Biochemist: The target is the ribonuclease E inhibitor RraB from Rhodobacterales, possibly just one domain of it: MDPDLEKQRNETFWVFNDIASKNPIPEMAIVDFHMIPSNSHAEWEKMSKELQGQGFTVERHDDPEGPTMEIRTRPLALSAEVIWEYEERLTLLARRYNFKPDGWGFSGVSTNEGFVGV

The starting binder is this nanobody: QVQLQESGGGLVQAGGSLRLSCAASGSTFIIFYMGWYRQAPGKEREFVATISLSGSPDYADSVKGRFTISRDNAKNTVYLQMNSLKPEDTAVYYCAVSESFSYRRGGSFDYWGQGTQVTVSS

With residues numbered sequentially along each chain, how does it sit?

Structural biologist: The structures and effects here all come from computer prediction, with no binding measurements behind them. CDR3 lies along a target strand, where the binder's F101 and Y103 form backbone hydrogen bonds with target F106 and W104. Their rings also reach the target helix carrying E11, V15 and I19. The binder's R104 and R105 meet acidic residues, while F29 and I30 in CDR1 rest on target loops.

Biochemist: Taking that as the template, what do F29->L, L53->P, Y103->V and R105->T do together?

Structural biologist: Computed binding goes down sharply, and the mutant cannot be placed reliably. It gives up the rings at 29 and 103, plus R105's salt bridges to target D63 and D102, so no single mutation can be blamed.

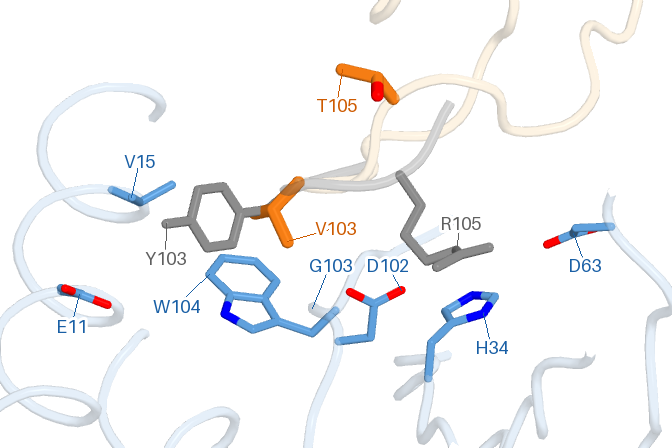
Y103->V and R105->T near target E11, V15, D63, D102 and W104, with old side chains gray, new ones orange and target residues blue. Dashes in these pictures mark polar contacts in a single prediction; some don't hold up in repeat predictions, and the text doesn't count them.

Biochemist: What about S100->Y in CDR3?

Structural biologist: It is expected to be a weaker binder. Serine hydrogen-bonds to target S107; tyrosine bonds to target D32 instead and lies against G105 and F106. Despite further gains by neighboring binder residues, the small polar side chain seems to fit better.

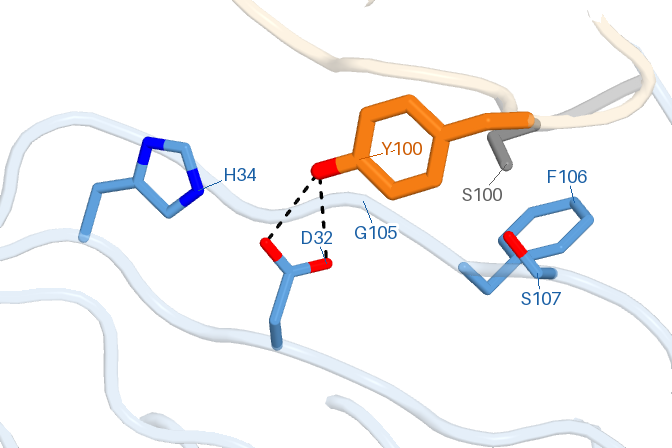
S100->Y beside target D32, G105, F106 and S107.

Biochemist: And L53->I, in CDR2?

Structural biologist: Computed binding goes up, and this becomes the template. Both side chains only graze target N23, so the contacts don't explain the gain.

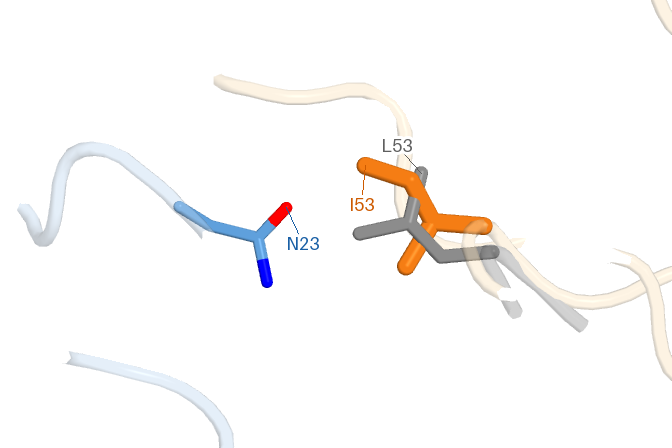
L53->I next to target N23.

Biochemist: How does R104->Q fare?

Structural biologist: Computed binding holds about level, and the template stays. Glutamine still rests against target D102 and G103 but loses the salt bridge to D102, suggesting that this charge is dispensable.

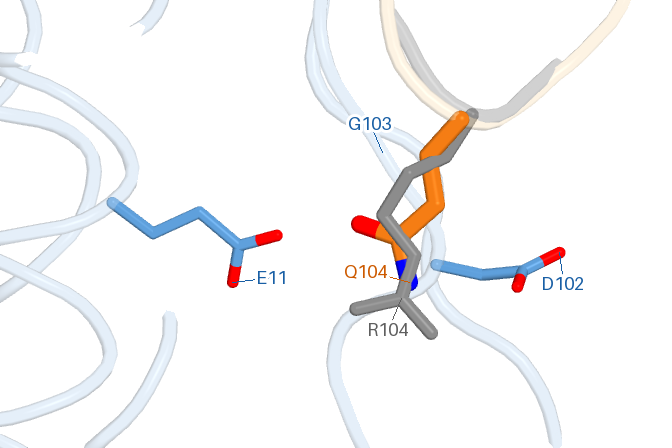
R104->Q with target E11, D102 and G103.

Biochemist: What happens with Y103->S?

Structural biologist: This should be a much weaker binder, and its position on the target is uncertain. Tyrosine covers target E11, V15 and W104 and hydrogen-bonds to E11. Serine keeps a hydroxyl but is probably too short to cover that surface.

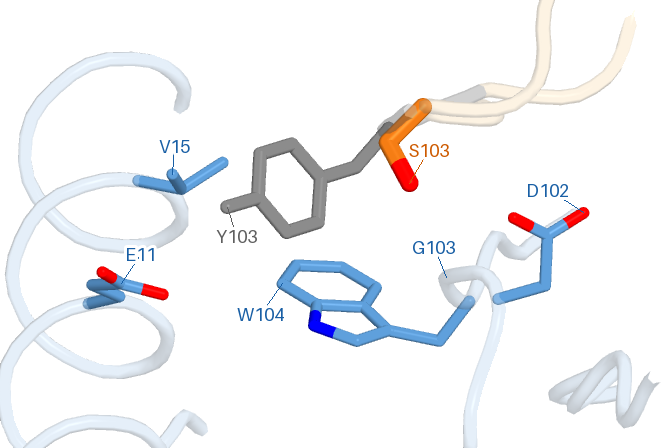
Y103->S among target E11, V15 and W104.

Biochemist: And I53->M?

Structural biologist: Computed binding drops steeply, with no dependable binding arrangement. Isoleucine only brushes target N23, so the contacts leave this unexplained.

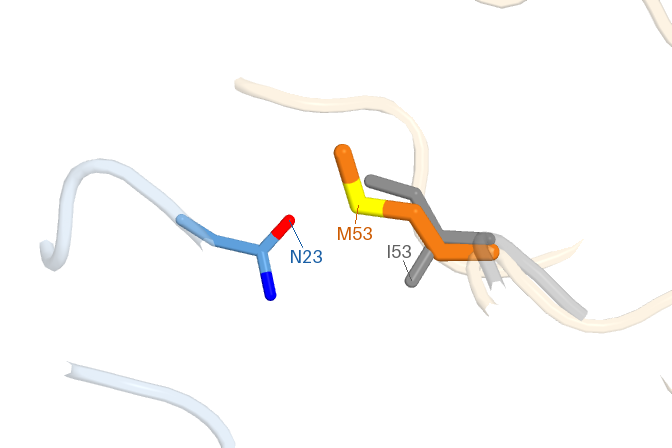
I53->M near target N23, with the mutant overlaid on the template's pose.

Biochemist: What comes of combining I53->L, Y103->F, R104->G and G107->P?

Structural biologist: The mutant is expected to be a stronger binder and takes over as template. Phenylalanine loses the hydrogen bond to target E11 but keeps the ring contacts and the backbone bond to W104. Glycine gives up the salt bridge to target D102, leucine still skims N23, and binder position 107 stays clear of the target. Proline might stiffen CDR3, but the credit cannot be divided.

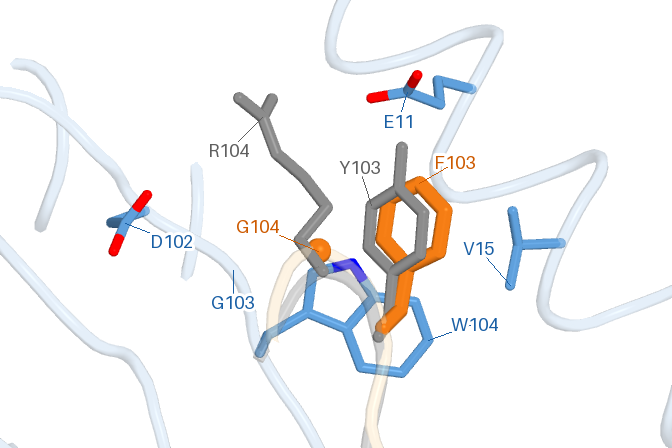
Y103->F and R104->G by target E11, V15, D102, G103 and W104.

Biochemist: What does L53->S do?

Structural biologist: Up goes computed binding, making this the template. Serine hydrogen-bonds to target N23, which leucine hardly reaches, and the binder's F32 now contacts N23 too. A small hydroxyl plausibly suits that polar amide better than a hydrocarbon does.

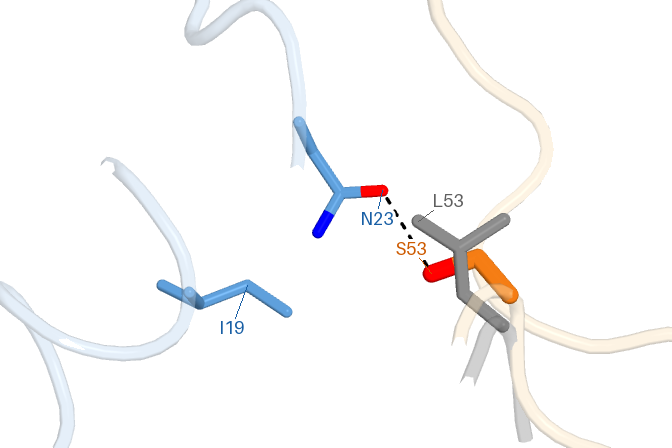
L53->S with target I19 and N23.

Biochemist: What about F101->V?

Structural biologist: A far weaker binder is expected. Phenylalanine spans target V15, I19, W104 and F106. Valine keeps I19, F106 and the backbone bond but loses V15 and W104, apparently underfilling this hydrophobic site. The binder gains hydrogen bonds to target K22 and N23, while its F29, I30 and F32 each lose contact area.

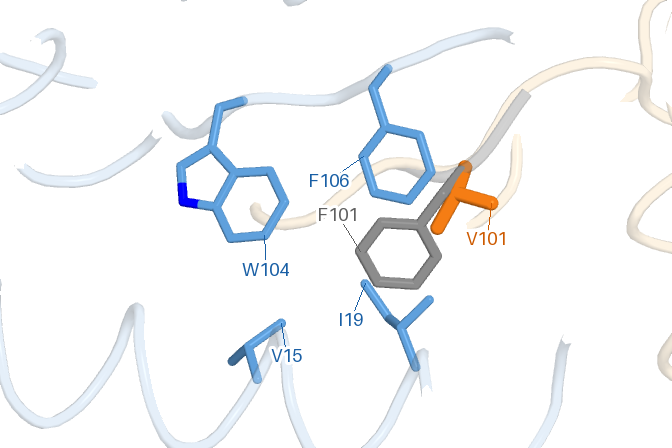
F101->V amid target V15, I19, W104 and F106.

Biochemist: And R105->G?

Structural biologist: Computed binding goes down a long way. Arginine lies against target H34 and forms salt bridges with D63 and D102; glycine makes no lasting contact. This acidic patch seems to want a long, positive side chain.

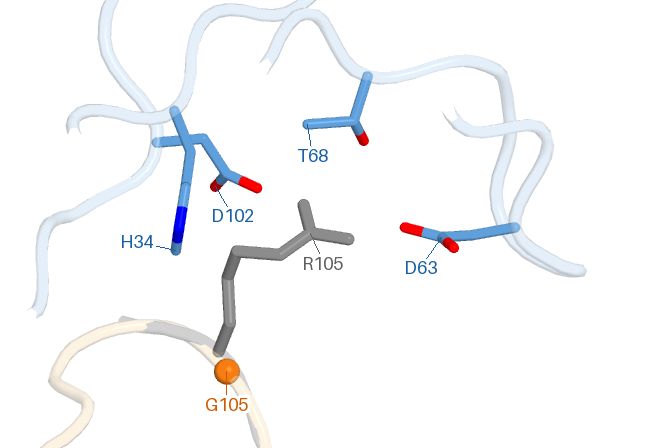
R105->G facing target H34, D63, T68 and D102.

Biochemist: How does F29->I compare?

Structural biologist: It is expected to bind much more weakly. The ring covers target P26, G108, V109 and S110, whereas isoleucine reaches only G108. The binder's S100 also loses its hydrogen bond to target S107. Hydrophobicity without a broad, flat face appears insufficient.

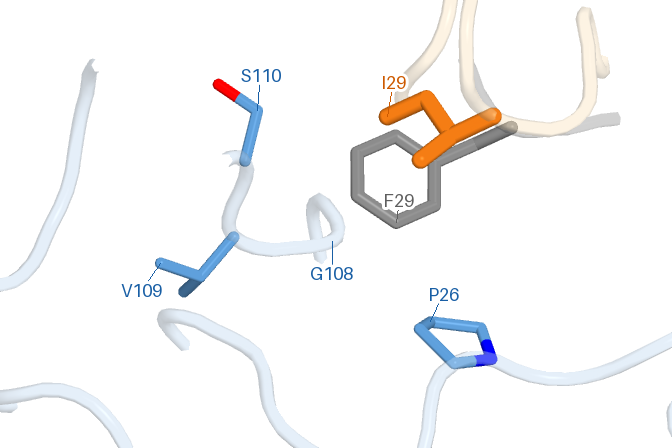
F29->I against target P26, G108, V109 and S110.

Biochemist: What is the effect of F101->Q?

Structural biologist: There is a large fall in computed binding, and no trustworthy placement emerges. A polar amide is probably a poor substitute for a ring among target V15, I19, W104 and F106.

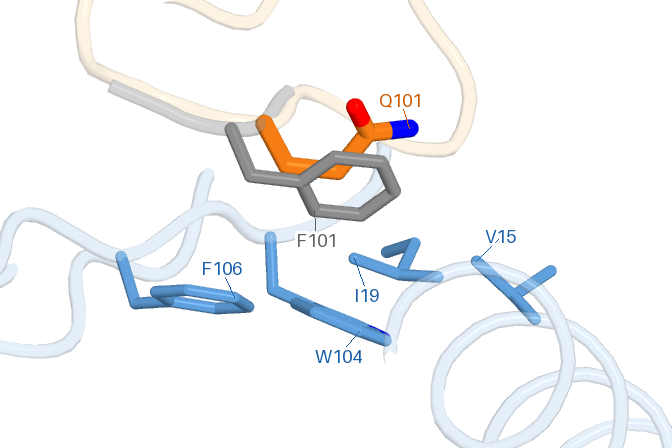
F101->Q with target V15, I19, W104 and F106.

Biochemist: And F32->M, S53->A, F101->Y and F103->S together?

Structural biologist: That makes for a much weaker predicted binder, with its docking unresolved. The mutations remove F32's ring from target I19, N23 and F106, delete the hydroxyl that bonds N23, and alter both CDR3 rings. Serine at 103 is damaging alone in an earlier template and might suffice here, so tyrosine at 101 cannot be judged.

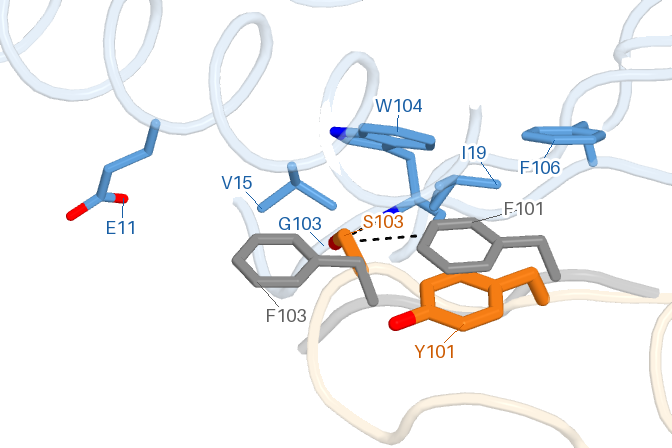
F101->Y and F103->S near target E11, V15, I19, W104 and F106.

Biochemist: What about F29->D?

Structural biologist: Computed binding goes down. Aspartate only grazes target G108, leaving P26, V109 and S110 uncovered. Losing the ring is again the likely cause, though the contacts don't show why isoleucine costs more.

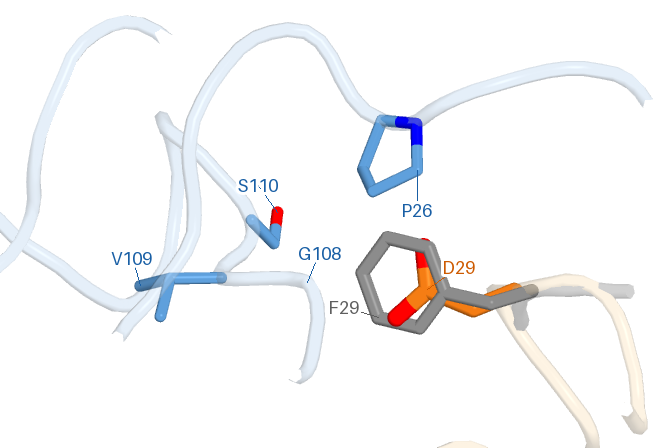
F29->D beside target P26, G108, V109 and S110.

Biochemist: And F101->L?

Structural biologist: Expect a far weaker binder, one the prediction cannot settle on the target. Leucine is hydrophobic, but presumably lacks the ring's size and shape for bridging target V15 and I19 to W104 and F106.

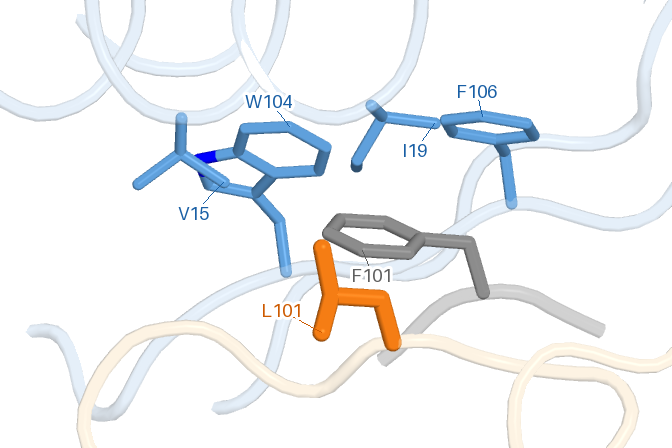
F101->L among target V15, I19, W104 and F106.

Biochemist: What happens with F29->S, F101->N, S102->N and R105->I?

Structural biologist: Computed binding plunges, leaving no credible pose. The rings at 29 and 101 go, as does the charge at 105, and each of those positions is sensitive alone. The binder's S102 only skims target W104 and G105, and its mutation's share is unknown.

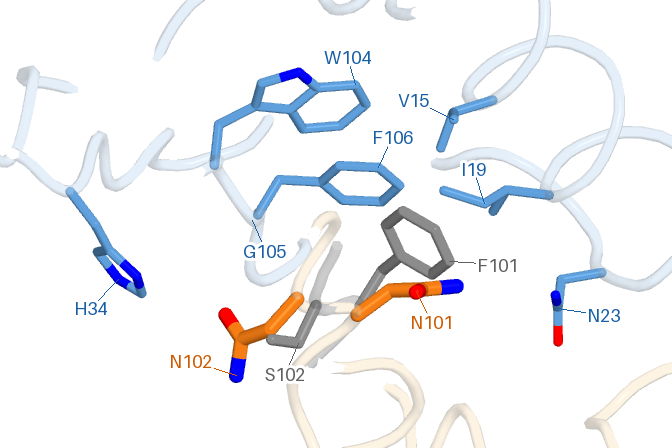
F101->N and S102->N with target V15, I19, W104, G105 and F106.

Biochemist: And I30->T, F32->Y, S100->W and F101->L?

Structural biologist: This mutant is expected to be a much weaker binder. Threonine loses contact with target N23 and P24. Tyrosine bonds to the target's P24 backbone and keeps F106, but leaves I19 and N23. Tryptophan spreads over target I30, D32, R72 and G105 through S107, losing the side-chain bond to S107. Leucine misses target V15 and W104 and, being costly alone, may explain much of the drop.

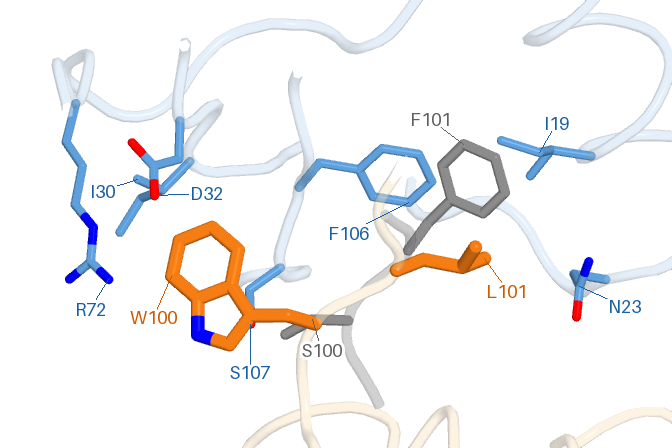
F101->L and S100->W near target I19, N23, I30, D32, R72, F106 and S107.

Biochemist: Which design comes out best overall?

Structural biologist: The template carrying L53->S, Y103->F, R104->G and G107->P. It is expected to be a far stronger binder than the start, and its interface is predicted with confidence: QVQLQESGGGLVQAGGSLRLSCAASGSTFIIFYMGWYRQAPGKEREFVATISSSGSPDYADSVKGRFTISRDNAKNTVYLQMNSLKPEDTAVYYCAVSESFSFGRGPSFDYWGQGTQVTVSS

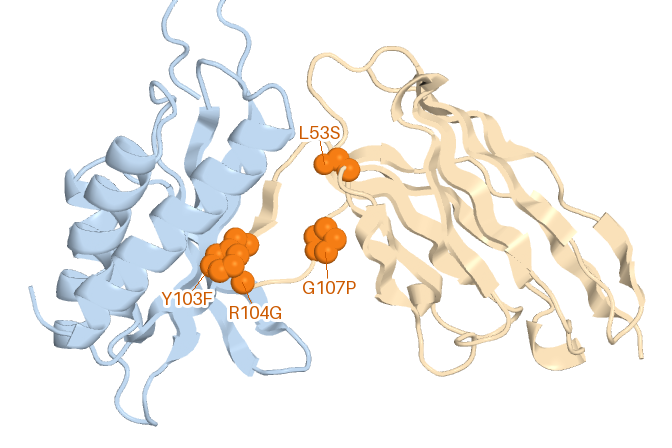
The whole final complex, with the target pale blue, the binder pale orange and side chains that differ from the start as orange spheres.

Biochemist: So what does this target want from a binder?

Structural biologist: The predictions favor aromatic rings along the CDR3 stretch that pairs with the target's strand: phenylalanine at 101 against target V15, I19, W104 and F106, and phenylalanine or tyrosine at 103 over E11, V15 and W104. They also favor phenylalanine at 29 across the target's P26 and G108 to S110, and arginine at 105 for target D63 and D102. Serines at binder 53 and 100 supply hydrogen bonds to target N23 and S107. The binder's I30 and F32 add contact but are never changed alone, and 104 needs no charge. The changes to avoid are non-aromatic side chains at 29, 101 or 103, loss of the arginine at 105, bulky rings at 100 and methionine at 53.